# Nanobody design against the Potato virus M peptidase C23 domain

The target is the peptidase C23 domain of the RNA replication polyprotein from Potato virus M.

Target sequence: LRNGCVIESVAQALGTRNADILAVVEERCCEEVVESVQAGLGLNLHHVEIVLQCFDIVGHCNLGDKEITLNAGGKMPFCFDISDEHMSFCG

Starting nanobody (the binder), numbered sequentially along its chain: QLQLVESGGGLVQAGGSLRLSCTASGSSGPTGWFRQGPGKEREFVAYISANGGGTYYADSVKGRFTISRDNAKNTLYLQMNSLKSEDTAVYYCAAYDISRGGALVWGKGTRVTVSS

Here is the predicted structure of the unmutated complex.
């Protein structure tokens, strides 16, 4: 997934700016995720799960015709759509 | 610093209604309601997106509770209808505090007691 749309999806869910989400990711997420984001690289679903964990989010994700759950231990449920390496907040 | 103030709790008979309010002071608005019943962990009740377009409810409250928000007042509401004894809990509103690393922050809660 493109890291910019991952950041934007979380920002839309929380109702805040992309820059705010990026700052939290860079400060709190593991080095692998931070390095990928800073290098402008894509994020796989494991990286997305780590980002959601930093915000205590459980993601109910539509992945094509499937439904998957990322970070099942999270407290705040949000819905996301994942298609063609793009992620968006579905409400 | 972000502060959340819940109100509207009280004692109500089963089948009755209550409306909870939560007002946030600070830049982030409240986004969801959780509750903690006697001897239980805090559980999700309802969420509404910042733009008001998306809502989610725990299965146990669907059709009975309605979440809404007034962004001009930075206030979140929970309309609770057809209350059951199992709805007895301390209700907490929640918000994300970006200045505290995106932590999920709670108010002190408002108690709802549903008598049978």
């Amino acid at each position: 997934l493109r890291n910019g749309c991952v950041i934007e999806s979380v920002a839309q869910a929380l109702g805040t700016r992309n820059a705010d989400i990026l700052a939290v990711v860079e400060e709190r997420c593991c080095e692998e995720v931070v390095e990928s984001v800073q290098a402008g690289l894509g994020l796989n679903l494991h990286h997305v799960e780590i980002v959601l964990q930093c915000f205590d989010i459980v993601g109910h994700c539509n992945l094509g015709d499937k439904e998957i759950t990322l970070n099942a231990g999270g407290k705040m449920p949000f819905c996301f759509d994942i298609s063609d390496e793009h992620m968006s907040f579905c409400g | 610093q972000l502060q959340l103030v819940e109100s509207g709790g009280g004692l109500v008979q089963a089948g009755g209604s209550l409306r909870l309010s939560c007002t946030a002071s600070g830049s982030s608005g409240p986004t969801g309601w959780f509750r903690q019943g006697p001897g239980k962990e805090r559980e999700f009740v309802a969420y509404i997106s910042a733009n008001g377009g998306g809502t989610y409810y725990a299965d146990s409250v669907k059709g009975r509770f309605t979440i809404s928000r007034d962004n001009a007042k930075n206030t979140l509401y929970l309309q609770m209808n057809s209350l059951k004894s199992e709805d007895t809990a301390v209700y907490y509103c929640a918000a994300y505090d970006i200045s505290r690393g995106g932590a999920l922050v709670w108010g002190k809660g408002t108690r709802v007691t549903v008598s049978s």

Every structure and outcome described here is a prediction drawn from a computed interface, not a measurement.

## 1. Gly54→Ala

Gly54→Ala in the binder is predicted to be harmless. Glycine only grazes target Gly91, whereas alanine's methyl group rests against it. Elsewhere, binder Ser49 and Ile98 lose their packing on target Phe89 and Thr16, respectively, which may offset the gain. The starting sequence remains the working design, against which the next variant is judged.

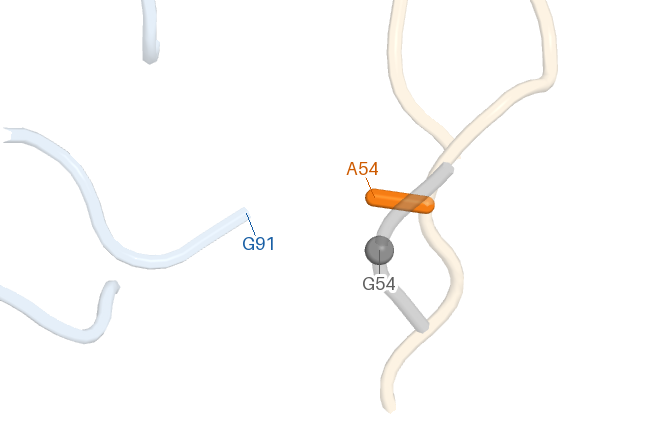
Gly54→Ala beside target Gly91, with the old side chain in gray, the new one in orange and the target in blue. Only one of the repeated predictions is pictured each time, with dashes for its possible hydrogen bonds; the discussion ignores those that don't recur across predictions.

## 2. Tyr96→Ile

Tyr96→Ile is predicted to be harmful and is dropped. The tyrosine lies against target Leu14, Phe55, Met76 and Phe78 and hydrogen-bonds to the Phe55 backbone. The variant has no reliable modeled placement, plausibly because a short, branched side chain can neither span this hydrophobic patch nor supply the bond.

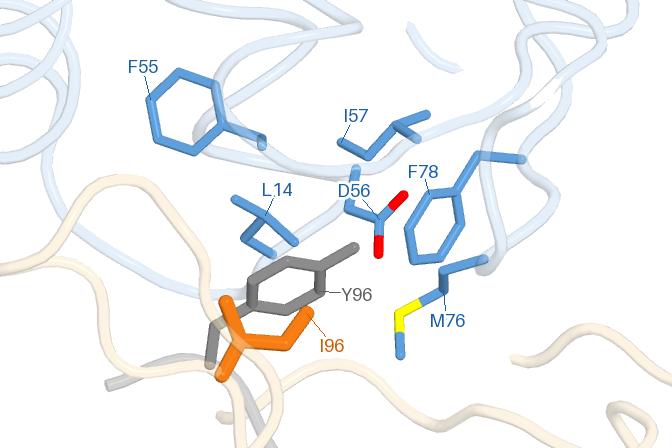
Tyr96→Ile among target Leu14, Phe55, Met76 and Phe78.

## 3. Tyr96→Phe

The prediction for Tyr96→Phe is harmful, so tyrosine stays. Phenylalanine keeps the aromatic ring and lacks only the hydroxyl, yet the binder's position becomes uncertain. This suggests that the hydrogen bond to the target's Phe55 backbone helps anchor the ring.

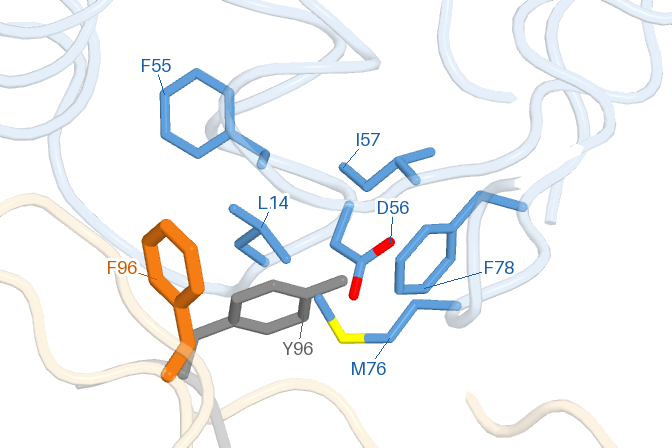
Tyr96→Phe with target Leu14, Phe55, Met76 and Phe78.

## 4. Ile98→Gly

Ile98→Gly is predicted to do harm and is not kept. Isoleucine leans on target Thr16 and Asp20, while the glycine variant cannot be placed with confidence. Removing the side chain probably costs that packing and may also loosen the binder's loop.

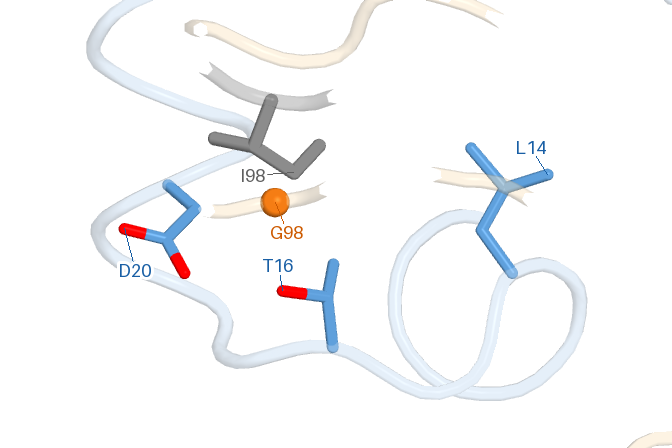
Ile98→Gly near target Leu14, Thr16 and Asp20.

## 5. Ala103→Arg

Ala103→Arg is predicted to be slightly helpful and enters the working design. Alanine scarcely reaches target Arg28, and the new arginine puts a positive charge close to it. Like charges normally repel, so the contacts do not explain this small gain.

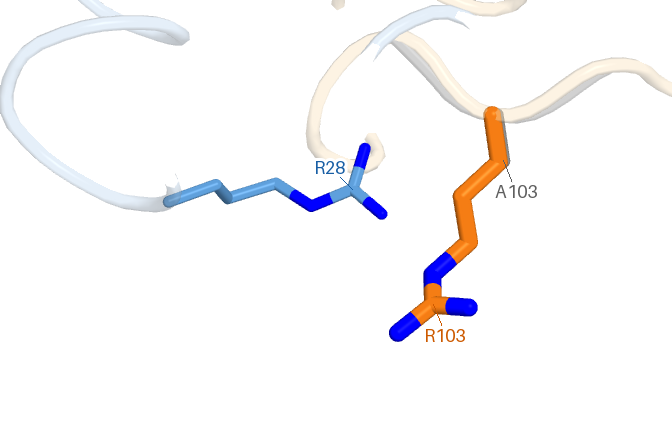
Ala103→Arg next to target Arg28.

## 6. Ser28→Gly + Gly29→Tyr

Together, Ser28→Gly + Gly29→Tyr are predicted to be harmless, and neither is adopted. These binder positions have no lasting target contact before or after. Elsewhere, binder Ala50 meets target Gly15, binder Asn51 hydrogen-bonds to the target's Gln12 backbone, and binder Tyr56 reaches target Phe78, all without a net benefit.

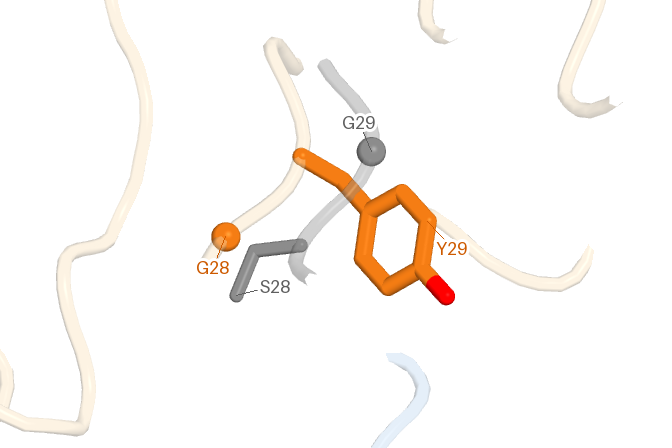
Ser28→Gly + Gly29→Tyr, with no target residue near enough to draw.

## 7. Arg103→Asp

Arg103→Asp comes out as harmless in the prediction, and arginine stays. A salt bridge replaces the like-charge pairing with target Arg28, and binder Tyr56 gains contact with target Cys79. Since reversing the charge changes so little, charge at this position seems to matter only weakly.

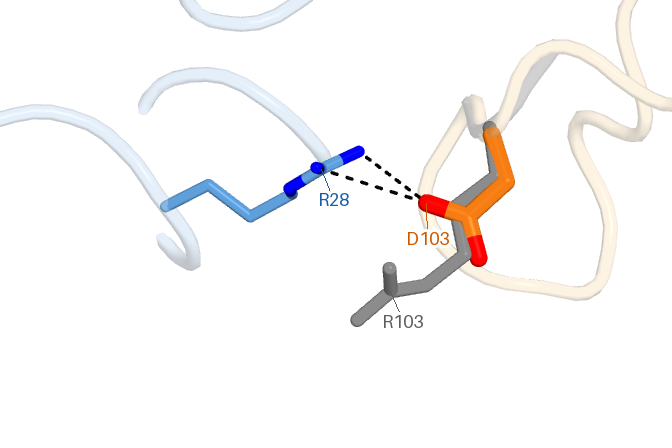
Arg103→Asp beside target Arg28.

## 8. Tyr96→Leu + Gly101→Asp

Tyr96→Leu + Gly101→Asp is predicted to be very harmful and is discarded. In the working design, Tyr96 covers the target's hydrophobic patch and the Gly101 backbone hydrogen-bonds to target Arg28. The variant yields no dependable arrangement. Losing tyrosine is a likely cause, but the aspartate's share cannot be separated.

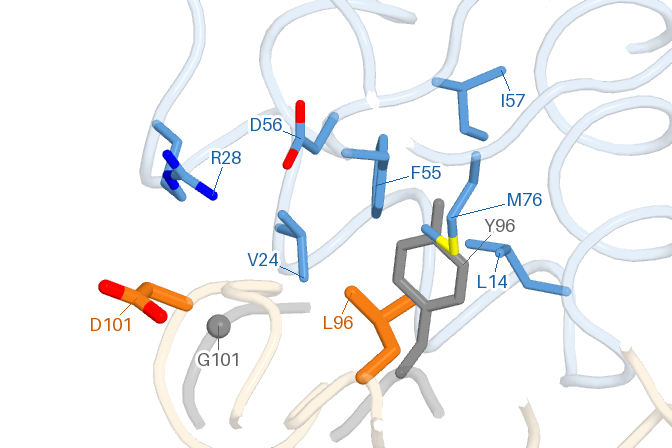
Tyr96→Leu + Gly101→Asp with target Leu14, Val24, Arg28, Phe55 and Met76.

## 9. Ala94→Met + Tyr96→Met + Gly101→Asp

The combination Ala94→Met + Tyr96→Met + Gly101→Asp is predicted to be strongly harmful and is set aside. Binder Ala94 has no stable target contact to lose, unlike Tyr96 and Gly101, and the new complex is too uncertain to read. Flexible methionine probably cannot stand in for tyrosine's ring and hydroxyl, though any of the replacements could contribute.

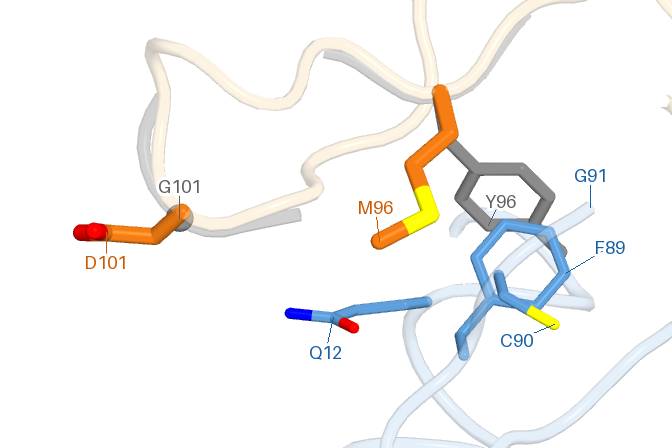
Tyr96→Met + Gly101→Asp near target Gln12, Phe89, Cys90 and Gly91, with the old binder laid onto the new pose.

## 10. Tyr96→Phe

Made now alongside binder Arg103, Tyr96→Phe is predicted to be very harmful, and tyrosine is retained. Once more, no trustworthy placement emerges for a side chain unable to bond to the target's Phe55 backbone. The repeat strengthens the inference that a ring alone is insufficient.

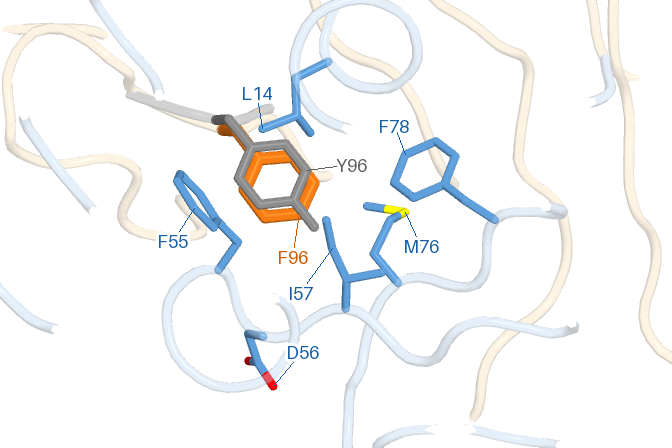
Tyr96→Phe amid target Leu14, Phe55, Asp56, Ile57, Met76 and Phe78.

## 11. Ser49→Thr + Arg100→Asn

Ser49→Thr + Arg100→Asn is predicted to be helpful, and both replacements carry forward. Binder Ser49 has no consistent target contact at this stage, whereas threonine, with its extra methyl group, packs against Phe89 on a target strand. Binder Ala50 also meets target Gly15. Neither residue at binder position 100 steadily touches the target, but an indirect effect is possible, so the credit belongs to the pair.

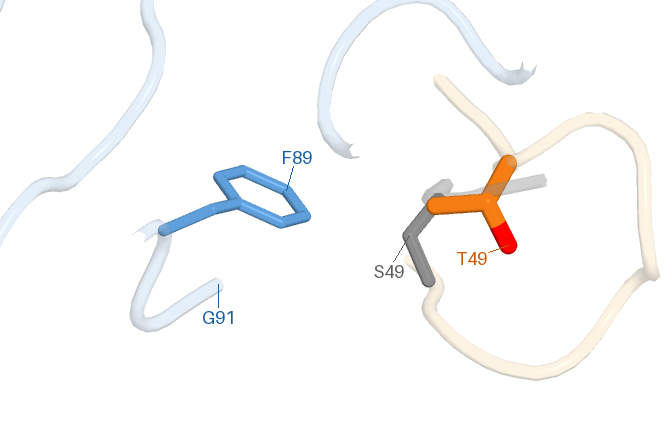
Ser49→Thr beside target Phe89 and Gly91.

## 12. Gly101→Pro

Gly101→Pro is expected to be harmful and is left out. Proline touches target Val24, and the backbone hydrogen bond to target Arg28 passes from binder position 101 to Gly102. Binder Pro30 gains target Leu14, and binder Tyr47 takes over Tyr56's bond to the target's Gly91 backbone. However, binder Tyr96 stops packing against target Phe55, and binder Ala50 leaves target Gly15. Proline's rigid backbone may force a less favorable fit.

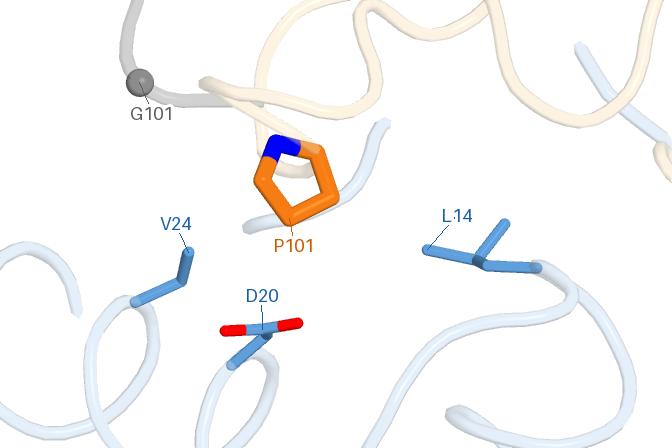
Gly101→Pro near target Leu14, Asp20 and Val24, with the old binder superimposed on the new pose.

## 13. Thr31→Met

Thr31→Met is predicted to be helpful and joins the working design. Threonine just brushes target Met76 and methionine holds no steady contact, so the effect appears indirect. Binder Pro30 now sits against target Leu14 and Phe78, and binder Tyr47 against target Pro77. This hydrophobic packing may outweigh the contacts lost from binder Ala50 to target Gly15, from Tyr56 to the target's Gly91 backbone, and in Tyr96's packing on target Phe55.

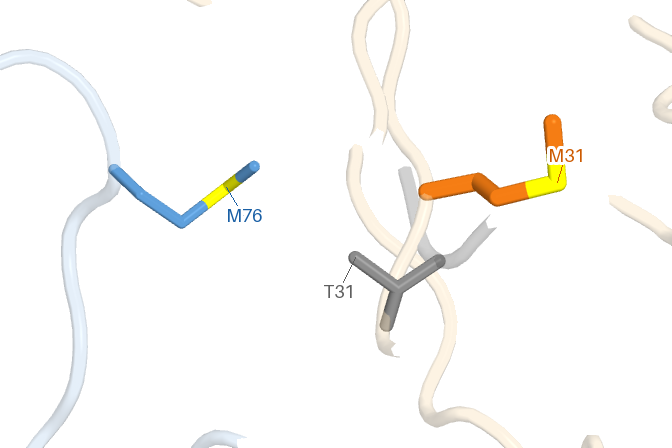
Thr31→Met near target Met76.

## 14. Gly29→Met + Tyr47→Gln + Ile98→Val

For Gly29→Met + Tyr47→Gln + Ile98→Val, the predicted effect is very harmful, and none is kept. Binder Gln47 still touches target Met76 and Pro77, but it loses tyrosine's contact with Phe78 and bonds to the backbone of Pro77 instead of Gly91. Binder position 29 still only skims target Leu14, while Val98 keeps target Leu14 and Thr16 and adds Asp20.

Binder Thr49 and Tyr56 gain target Phe89 and His60, respectively, as binder Leu104 and Trp106 release target Asp56 and Lys75. Loss of the aromatic ring is a plausible cause of the decline, though no variant isolates it.

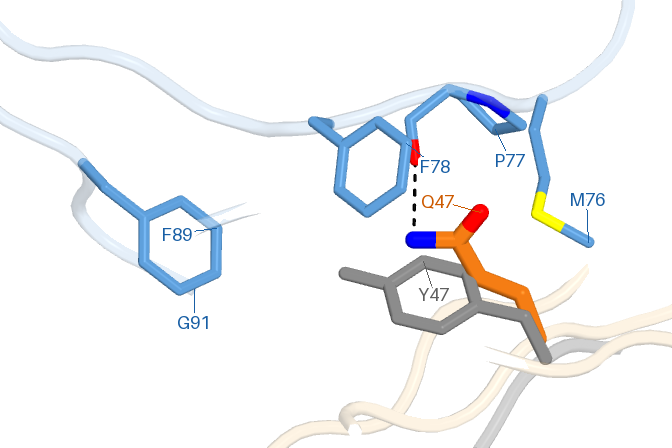
Tyr47→Gln with target Met76, Pro77, Phe78, Phe89 and Gly91.

## 15. Tyr96→Arg + Gly102→Phe

Tyr96→Arg + Gly102→Phe is predicted to be severely harmful and is discarded. Arginine preserves the bond to the target's Phe55 backbone and the packing on Leu14 and Met76, but loses Phe78. Where glycine made only glancing contact, binder Phe102 presses on target Leu14, Thr16, Asp20 and Phe55.

Binder Tyr47, Tyr56 and Leu104 find new partners, but Pro30 parts from target Phe78, and Tyr47 from target Pro77 and Gly91. A charge in the hydrophobic patch, a bulky ring displacing the binder, or both could be responsible.

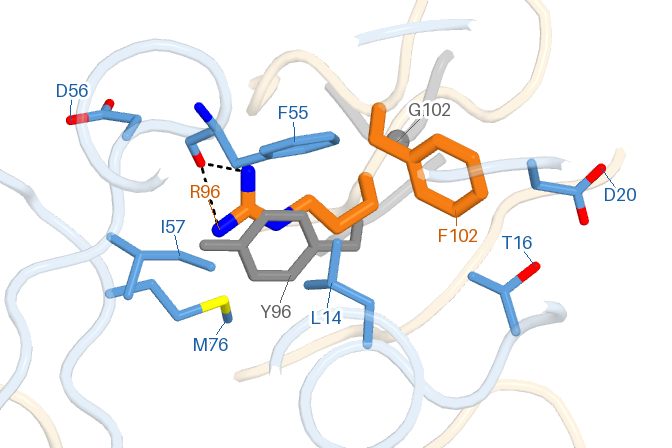
Tyr96→Arg + Gly102→Phe among target Leu14, Thr16, Asp20, Phe55 and Met76.

## 16. Ser28→Thr + Gly54→Thr + Ser99→Ala

Ser28→Thr + Gly54→Thr + Ser99→Ala is predicted to be harmless, leaving the working design unchanged. Of these binder positions, only 54 gains a steady contact, with threonine touching target Gly91 and bonding to its backbone. Binder Tyr47 loses its own bond there, so this may simply be an exchange. Binder Thr49 and Ile98 pick up target Phe89 and Asp20, respectively, while Leu104 loses target Asp56.

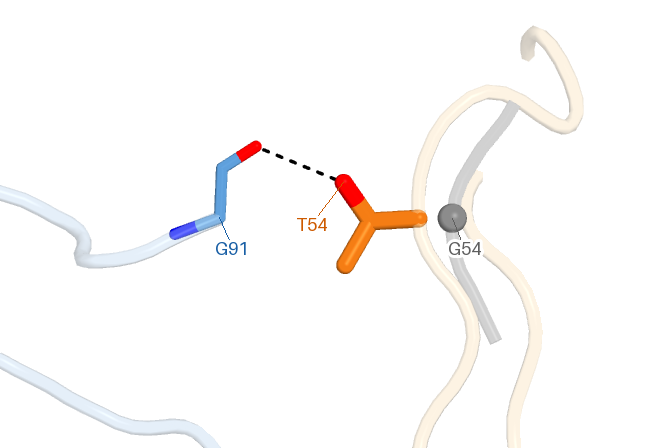
Gly54→Thr beside target Gly91.

## 17. Gly101→Val + Gly102→Val + Arg103→Gln

As a set, Gly101→Val + Gly102→Val + Arg103→Gln is predicted to be helpful and is adopted. Both glycines touch the target only lightly at this stage. Afterward, binder Val102 packs against target Phe55, Val101 merely grazes target Val24, and Gln103 gives up arginine's like-charge contact with target Arg28. Binder Ile98 loses target Leu14. Added hydrophobic packing and a less flexible loop could explain the gain, but no single replacement can be credited.

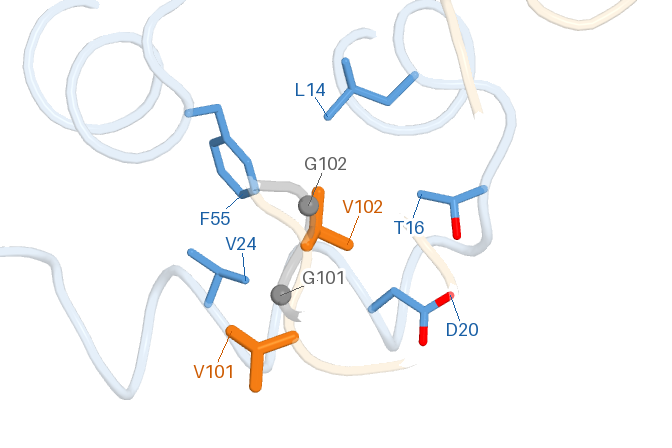
Gly101→Val + Gly102→Val with target Leu14, Thr16, Asp20, Val24 and Phe55.

## 18. Ile98→Gln

Ile98→Gln is predicted to be harmful, so isoleucine remains. Glutamine trades packing on target Thr16 for a hydrogen bond to the target's Leu14 backbone. Binder Tyr56 likewise leaves target Pro77 to bond with the Cys90 backbone, and binder Leu104 gains target Met76. Polar groups must shed water to form such bonds, which may leave too little benefit to repay the lost packing.

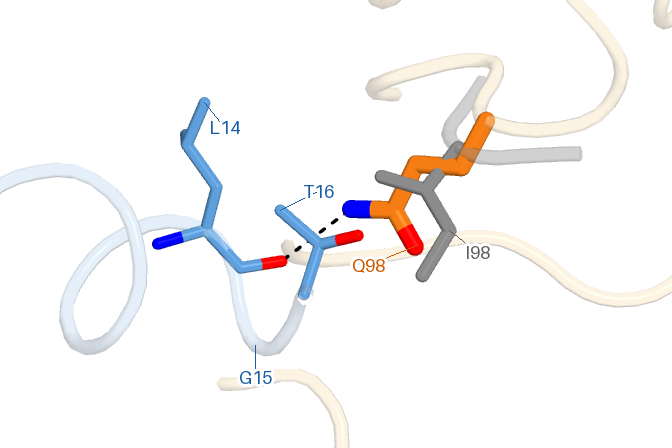
Ile98→Gln near target Leu14, Gly15 and Thr16.

## 19. Thr49→Ile + Ile98→Leu + Val102→Gly

Thr49→Ile + Ile98→Leu + Val102→Gly is computed to be harmful and is not carried forward. Binder Ile49 rests on target Phe89, where threonine only brushed target Gly91. Binder Leu98 loosens the contact with target Thr16, and Gly102 swaps packing on target Phe55 for a backbone bond to target Arg28.

Binder Tyr47 gains target Gly91 and Val101 gains target Asp20 and Val24, while Tyr56 loses target Pro77. Weaker packing at binder positions 98 and 102 may dominate, although the effects are not separated.

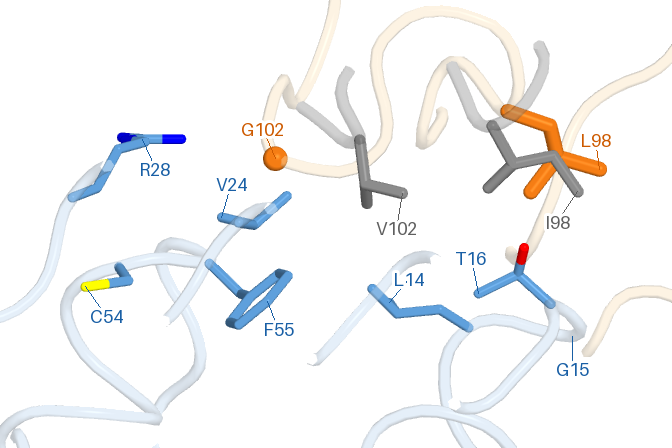
Ile98→Leu + Val102→Gly with target Leu14, Thr16, Val24, Arg28 and Phe55.

## The final design and what the target wants

The best design overall is variant 17, which carries Thr31→Met + Ser49→Thr + Arg100→Asn + Gly101→Val + Gly102→Val + Ala103→Gln relative to the start. It is predicted to bind far better than the starting nanobody, with moderate confidence in the modeled interface.

Final sequence: QLQLVESGGGLVQAGGSLRLSCTASGSSGPMGWFRQGPGKEREFVAYITANGGGTYYADSVKGRFTISRDNAKNTLYLQMNSLKSEDTAVYYCAAYDISNVVQLVWGKGTRVTVSS

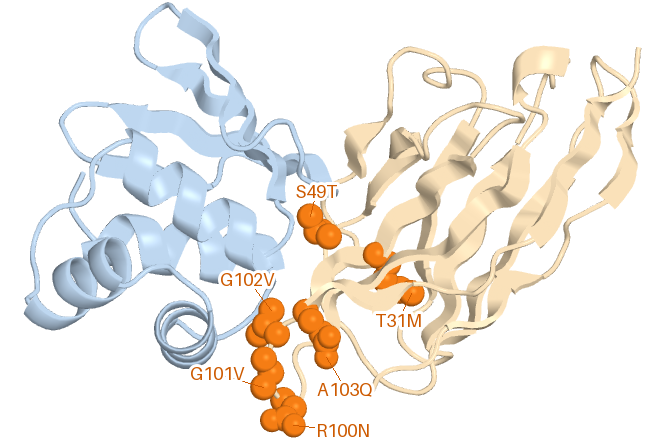
The final complex, with the target in pale blue, the binder in pale orange and side chains that differ from the start as orange spheres.

The predictions favor a binder that covers the target's hydrophobic surface at Leu14, Phe55, Met76, Pro77 and Phe78. The clearest preference is tyrosine at binder position 96, which combines aromatic packing with a hydrogen bond to the target's Phe55 backbone. Isoleucine is favored at binder position 98, against target Thr16. Combined replacements give more tentative support to an aromatic Tyr47 along target Met76 to Phe78 and a compact, hydrophobic Val102 against target Phe55.

Nonpolar binder side chains complete the modeled interface: Pro30 on target Leu14 and Phe78, Phe34 on target Lys75 and Met76, Phe44 and Tyr56 on target Pro77, and Leu104 and Trp106 on target Lys75. Binder Met31 is also favored, apparently through its effect on nearby packing.

The predictions argue against replacing binder Tyr96, even with phenylalanine, against glycine or glutamine at 98, and against proline at 101. They show no net reward for a salt bridge to target Arg28 or for reaching target Gly91 from binder position 54, and they favor preserving hydrophobic packing over trading it for new polar contacts.